The target was a bacterial nuclear transport factor 2 family protein.

Target sequence: MVTLELMRKISAAFNSRDVERIVDCFAEGATFCLARGPEPVGRTLKGKTAIRQALSDRFTQIPDMRWEGQDYILAGDHAVSLWIVRGKGADGEELNYQGCDIYRFEGDKIIDKNTFWKIVEHKERL

Starting binder sequence: DFEKLLDAYYRALVLYLEDYEGFDEKDIKKIEKEYKKFKKKALKKLSEPDRSNLNAYKEFKKFLKKVKKEFGLNKLNVEEFMREQYHI

Here is the predicted structure of the unmutated complex.
Amino acid sequence: MVTLELMRKISAAFNSRDVERIVDCFAEGATFCLARGPEPVGRTLKGKTAIRQALSDRFTQIPDMRWEGQDYILAGDHAVSLWIVRGKGADGEELNYQGCDIYRFEGDKIIDKNTFWKIVEHKERL
Amino acid sequence: DFEKLLDAYYRALVLYLEDYEGFDEKDIKKIEKEYKKFKKKALKKLSEPDRSNLNAYKEFKKFLKKVKKEFGLNKLNVEEFMREQYHI
Repeated sequence: MVTLELMRKISAAFNSRDVERIVDCFAEGATFCLARGPEPVGRTLKGKTAIRQALSDRFTQIPDMRWEGQDYILAGDHAVSLWIVRGKGADGEELNYQGCDIYRFEGDKIIDKNTFWKIVEHKERL
Repeated sequence: DFEKLLDAYYRALVLYLEDYEGFDEKDIKKIEKEYKKFKKKALKKLSEPDRSNLNAYKEFKKFLKKVKKEFGLNKLNVEEFMREQYHI
């Protein structure tokens, strides 16, 4: 069964922005479904190599990226984390969105992480 | 790091082209050649006197405008792409 300790460990890994520490939370062949993409589940990153590259790129783009206000719902081999993601690129993307992840586990390793972000409408687009 | 930022933006562009524009390996190879040429020119600017004003975001936006025009990417909004990457 998934524990709060495991979920806090995973959250701490993400907030460290240490890519290898984060990737180690995933099982081999695990999937990471991004909040955007052409499929109903968004873009799926498959395997540690793809996950590592995507995380490295994101932290390069937004070096202070962080997930705040963590809350958790535990359900057997599934868990939900709720948070607000924050961060700023120099002249680029700025993050301030509520979101959640739905996790599925085998043992203490993530086999699927499905990410959802709120759609925040910016005035300059309206 | 200037080069790492350019490469991160480029990899995001490749994902966009595959997901939303239907680009295949042949198309991506063409754009990769263009990106390599662009990156070489952009990196030379690190040796110039005004390098303190050099910004990877702005440089990549120039490349993105060129790619949009060259490949007729009518759906691509340059400002939105640069502001909104894949949400991870």

All structures and binding effects described here were computed rather than measured, and may be mistaken.

## Mutant 1

The first replacement was R to Y at position 11, in the binder's first helix. R11 had packed against target Q53 and formed a salt bridge with D57. The change was predicted to weaken binding greatly, and the mutant could not be placed reliably on the target. Tyrosine probably suited this site poorly because it is rigid and lacks a charge to pair with D57.

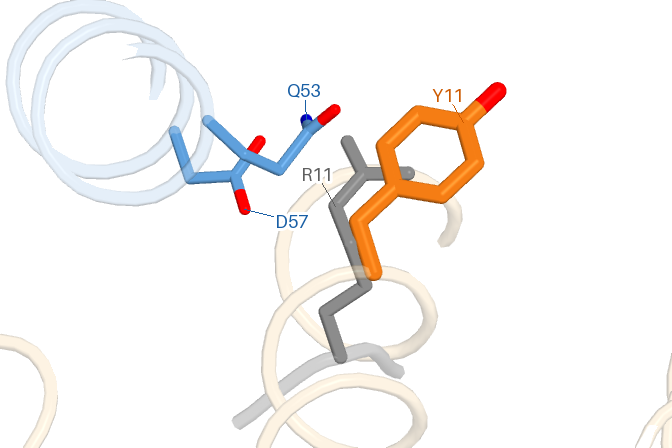
R to Y at position 11 near target Q53 and D57, with the old side chain gray, the new one orange and target residues blue. Throughout, dashed lines are the polar contacts of just the one model drawn; the text goes by what most predictions agree on, which may be fewer bonds.

## Mutant 2

This mutant combined R to V at position 11, E to M at position 18 and Y to M at position 57. Binder R11 had paired with target D57, E18 had no steady partner, and Y57, in helix 3, lay against target D91. It was a far poorer predicted binder, with no dependable binding arrangement. Losing the arginine again may have sufficed, although the effects could not be separated.

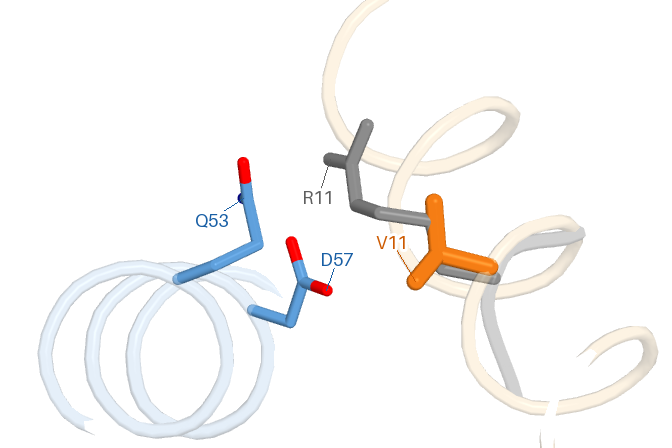
R to V at position 11, overlaid on the parent's pose, with target Q53 and D57.

## Mutant 3

The replacements were L to Q at position 5, A to S at position 8 and Q to Y at position 85. Binder L5 had packed against target T60 and Q61, and A8 against D57 and Q61, while Q85 grazed R58 and Q61. The modelled interaction got weaker. S8 hydrogen-bonded to Q61 and the Y85 backbone to R58, but Q5 retained only T60. The lost leucine packing may have outweighed the new bonds.

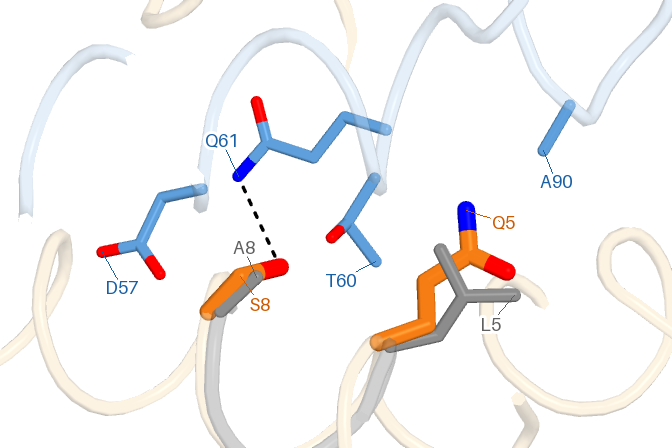
A to S at position 8 and L to Q at position 5, with target D57, T60, Q61 and A90.

## Mutant 4

Next came D to S at position 19, E to F at position 80 and Y to A at position 86. Binder D19 had touched target P38 and paired with R43, E80 lacked a steady contact, and Y86 brushed R58. Together they were predicted to be neutral. The R43 salt bridge disappeared, as did binder Y20's hydrogen bond to target G37. New packing, of F80 against target R36 and L126 and of A86 against W117, perhaps compensated.

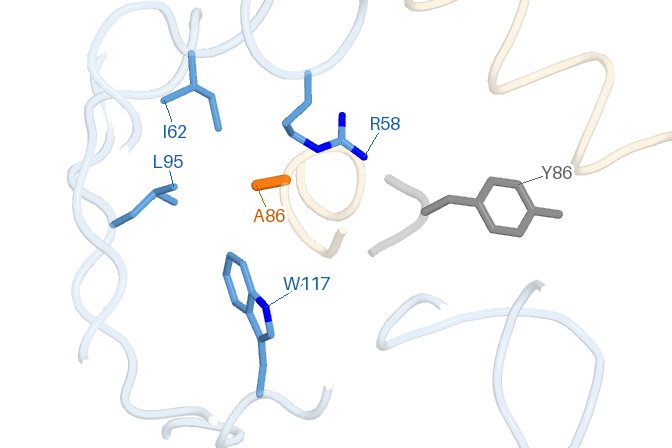
Y to A at position 86, with the parent overlaid on the new pose, near target R58, I62, L95 and W117.

## Mutant 5

This mutant carried K to M at position 4, R to H at position 11 and E to K at position 84. Binder K4 had skimmed target T60, R11 had paired with D57, and E84, in helix 4, had formed salt bridges with R36 and R125. The set was predicted to be deleterious. M4 remained marginal, H11 offered D57 a hydrogen bond in place of a salt bridge, and K84 brought positive charge near R36. Either charge change could have been responsible.

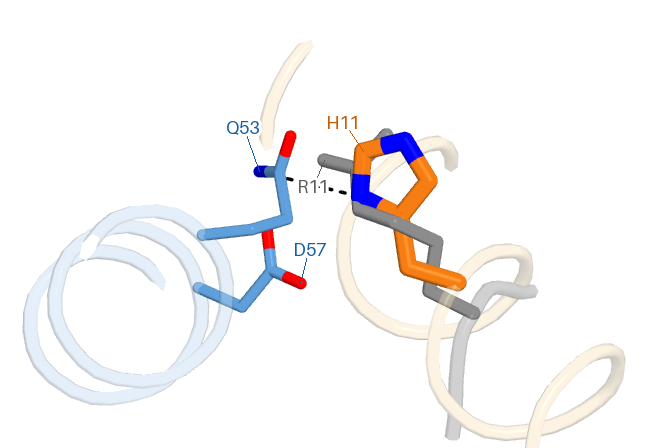
R to H at position 11, with target Q53 and D57.

## Mutant 6

Y to F at position 86 altered a residue in the binder's terminal loop that had only brushed target R58. Predicted binding was essentially unchanged. F86 packed against target R58, Q61 and I62 and made a backbone hydrogen bond to R58, which suggested that the tyrosine hydroxyl was dispensable.

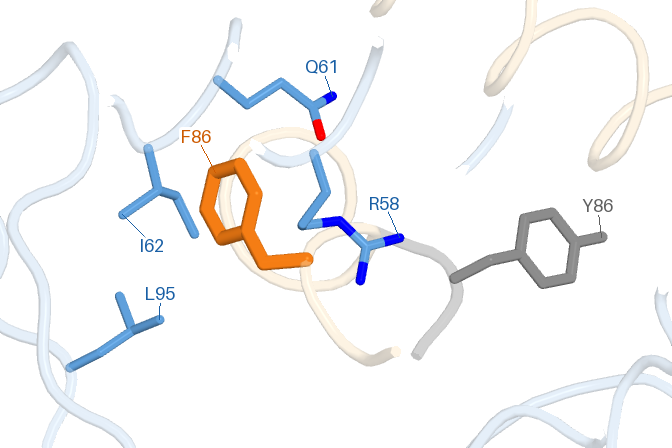
Y to F at position 86, with the parent overlaid on the new pose, near target R58, Q61, I62 and L95.

## Mutant 7

A to S at position 8 was made alone, where the binder's alanine had rested against target D57 and Q61. It was predicted to strengthen binding, and this mutant became the parent sequence. Serine preserved the packing and hydrogen-bonded to Q61, apparently adding a polar partner with little extra bulk. The loss in mutant 3 therefore probably came from its other replacements.

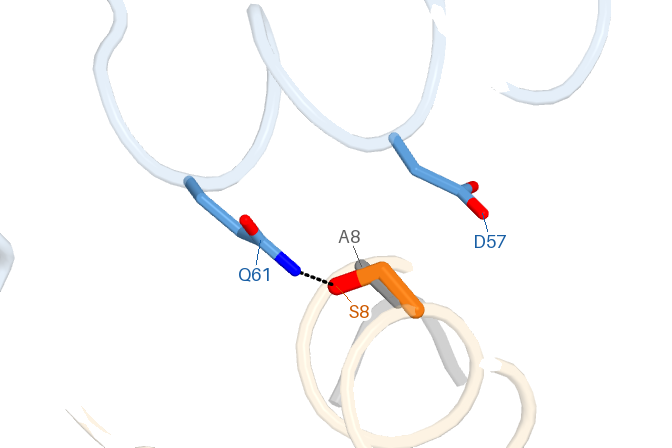
A to S at position 8, with target D57 and Q61.

## Mutant 8

The replacement was E to H at position 84, which in the new parent sequence made only glancing contact with target R36. It was predicted to be neutral and was not retained. H84 packed against and hydrogen-bonded to R36, but binder H87 lost a backbone hydrogen bond to target A35, so gains and losses may have cancelled.

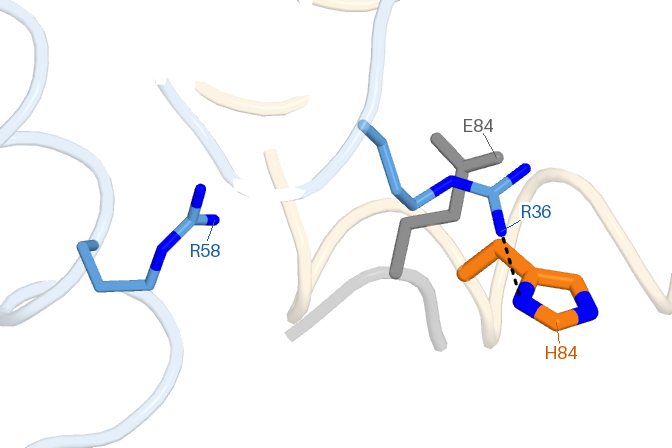
E to H at position 84, with target R36 and R58.

## Mutant 9

Y to K at position 86 replaced a ring that lightly touched target R36 and R58. The result was a poorer predicted binder. K86 formed salt bridges with target D91 and E93, yet binder H87 lost its bond to target A35 and I88 left F32. Since alanine and phenylalanine had been tolerated, reaching toward the acidic residues may have pulled the loop out of position.

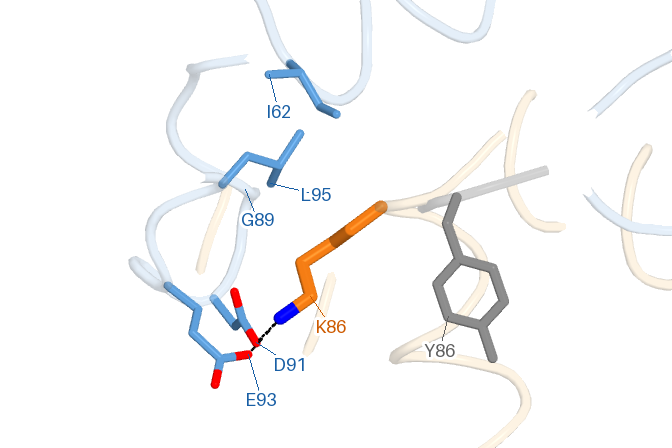
Y to K at position 86, with the parent overlaid on the new pose, near target I62, G89, D91, E93 and L95.

## Mutant 10

This mutant combined S to N at position 8, L to I at position 15 and E to K at position 84. Binder S8 had hydrogen-bonded to target Q61, L15 had packed against R43, and E84 had grazed R36. The modelled interaction got much weaker, and its geometry became uncertain. Crowding at position 8 or repulsion from R36 was plausible, but neither was isolated.

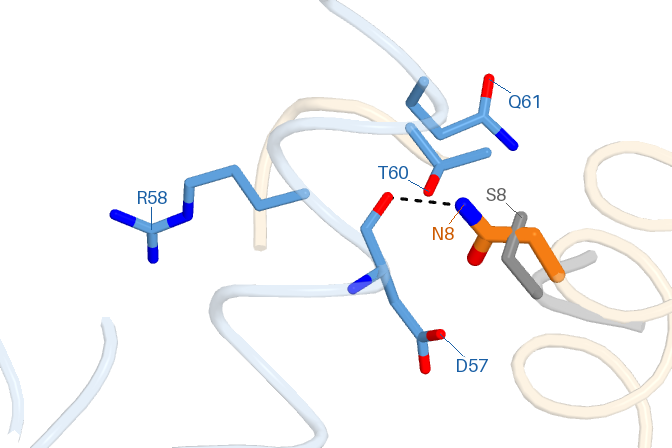
S to N at position 8, with target D57, R58, T60 and Q61.

## Mutant 11

The replacements were A to D at position 12, E to H at position 84 and H to E at position 87. Binder A12 had no steady partner, E84 grazed target R36, and H87 packed against R36 and shared a backbone hydrogen bond with A35. The combination was predicted to be beneficial and became the parent sequence. D12 formed a salt bridge with target R58 and a hydrogen bond to Q61, despite lying near the acidic D57. E87 paired with R36 and packed against A35 and W117, while H84 rested on R36. As H84 alone had been neutral, one or both new carboxylates probably supplied the gain.

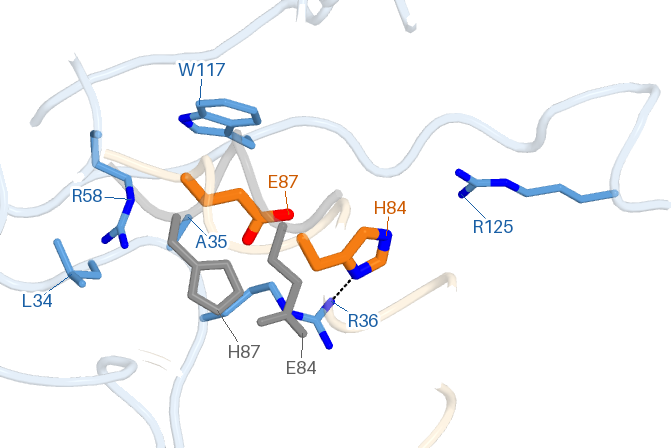
H to E at position 87 and E to H at position 84, with target L34, A35, R36, R58, W117 and R125.

## Mutant 12

Here L to T at position 15 accompanied E to L at position 59 and E to D at position 79. Of these binder residues, only L15 had steadily touched the target, at R43. Predicted binding stayed about the same, and the parent sequence was kept. T15 maintained that contact and the others remained unengaged, consistent with little effect.

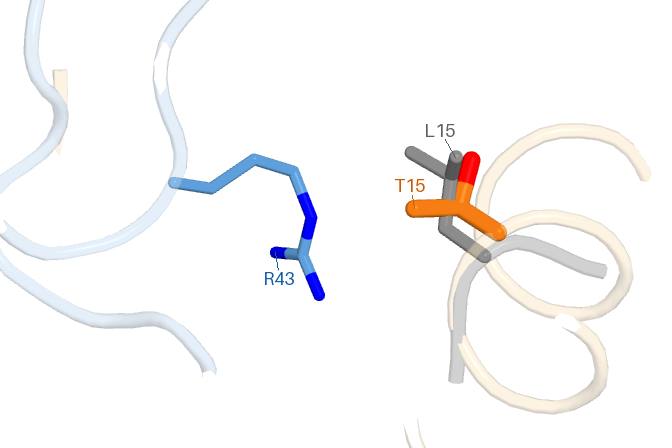
L to T at position 15, with target R43.

## Mutant 13

This mutant carried Y to F at position 9, R to V at position 83 and I to Q at position 88. Binder Y9 had packed against target Q61, R83 had paired with D91 and E93, and I88 had nestled among F32, L34, L55, R58 and M65. The changes were predicted to be strongly deleterious, leaving no credible model of the complex. Removing salt bridges and placing an amide in a largely hydrophobic site were both likely costs.

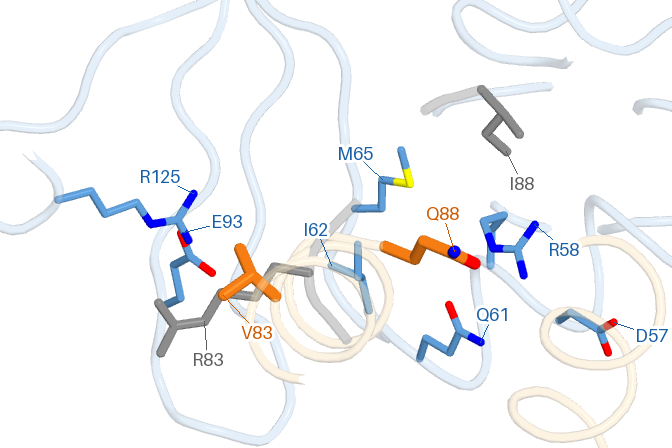
I to Q at position 88 and R to V at position 83, overlaid on the parent's pose, with target D57, R58, Q61, I62, M65, E93 and R125.

## Mutant 14

L to T at position 15 and E to D at position 79 were now joined by D to S at position 50, in a binder loop. Again, only L15 had a steady partner, target R43. This was a better predicted binder, and all three replacements entered the parent sequence. T15 still touched R43, while S50 and D79 formed no lasting target contacts. Comparison with mutant 12 pointed to gaining S50 or keeping E59, but the contacts did not explain the improvement.

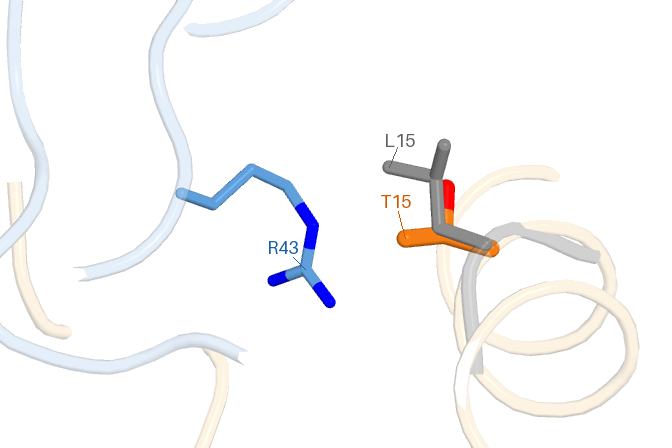
L to T at position 15, shown beside target R43.

## Mutant 15

S to K at position 8 replaced the serine that packed against target D57 and hydrogen-bonded to Q61. It was predicted to weaken binding sharply. K8 still touched D57, but lost Q61 and approached the positive R58, while binder Y9 and R11 lost their packing against target Q61 and Q53. The long, charged side chain probably disturbed the seating of helix 1.

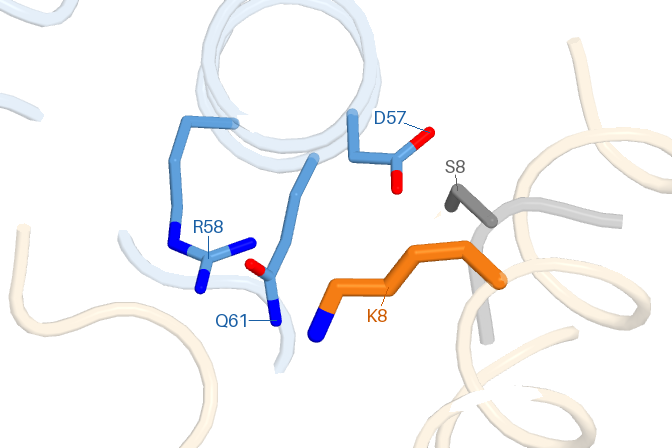
S to K at position 8, with target D57, R58 and Q61.

## Mutant 16

The replacements were S to A at position 8, D to E at position 79 and E to Q at position 87. Binder S8 had hydrogen-bonded to target Q61, D79 had no steady partner, and E87 had paired with R36. The modelled interaction got weaker. A8 and Q87 still packed against the target, but the hydrogen bond and salt bridge were gone. Mutant 7 suggested that losing the serine contributed, and neutralizing E87 may have added to the cost.

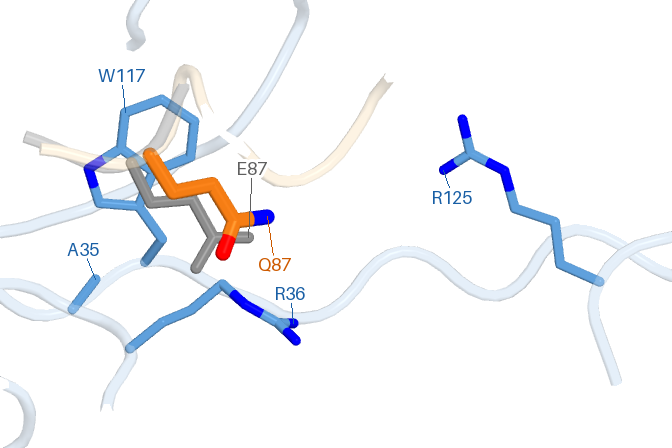
E to Q at position 87, with target A35, R36, W117 and R125.

## Mutant 17

This mutant combined D to H at position 12, Y to L at position 20 and L to I at position 54. Binder D12 had engaged target R58 and Q61, Y20 had packed against P38, and L54 had skimmed A90 and D91. It was a much poorer predicted binder. None of the new residues held a steady target contact, so the lost salt bridge and aromatic packing were both possible causes.

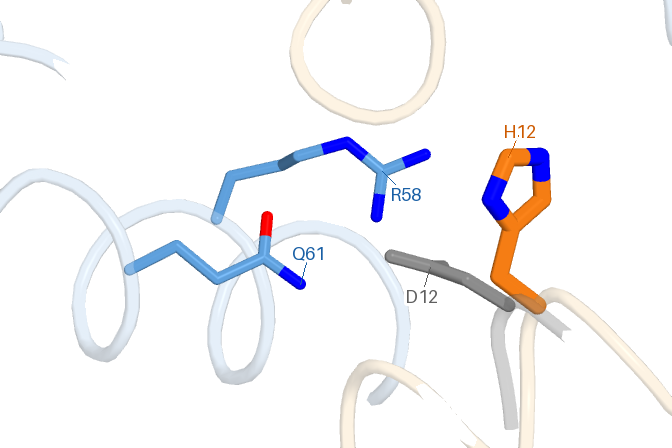
D to H at position 12, with target R58 and Q61.

## What the predictions favored

The best design was mutant 14, a far better predicted binder than the starting sequence, with a confidently modelled interface.

Final binder sequence: DFEKLLDSYYRDLVTYLEDYEGFDEKDIKKIEKEYKKFKKKALKKLSEPSRSNLNAYKEFKKFLKKVKKEFGLNKLNVDEFMRHQYEI

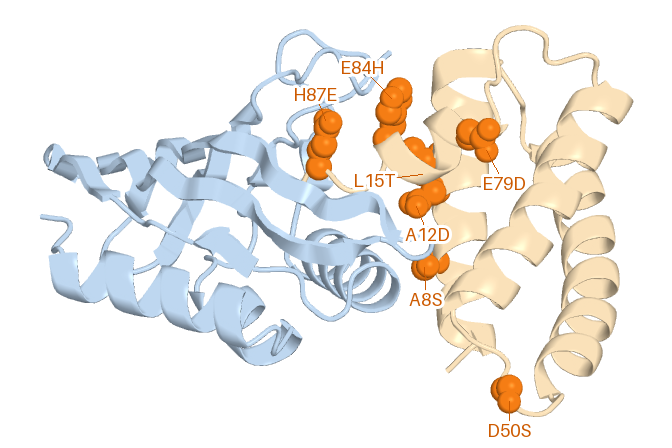
The final complex, with the target pale blue, the binder pale orange and side chains differing from the start as orange spheres.

Along binder helix 1, the predictions favored a small hydrogen-bonding serine at position 8 for target Q61 and arginine at position 11 for D57, both supported by single replacements. Combined replacements suggested leucine at position 5 against T60 and Q61, and aspartate at position 12 for R58.

At the binder's other end, the evidence, again from combinations, favored arginine at position 83 for target D91 and E93, glutamate at position 87 for R36, and hydrophobic isoleucine at position 88 among L34, R58 and M65. Position 15 accepted leucine or threonine, position 84 glutamate or histidine, and position 86 tyrosine, phenylalanine or alanine.

The predictions argued against losing the arginine at position 11, placing lysine at position 8 or 86 and, less certainly, bringing positive charge near target R36. Added salt bridges appeared useful only when the neighboring residues stayed seated on the target.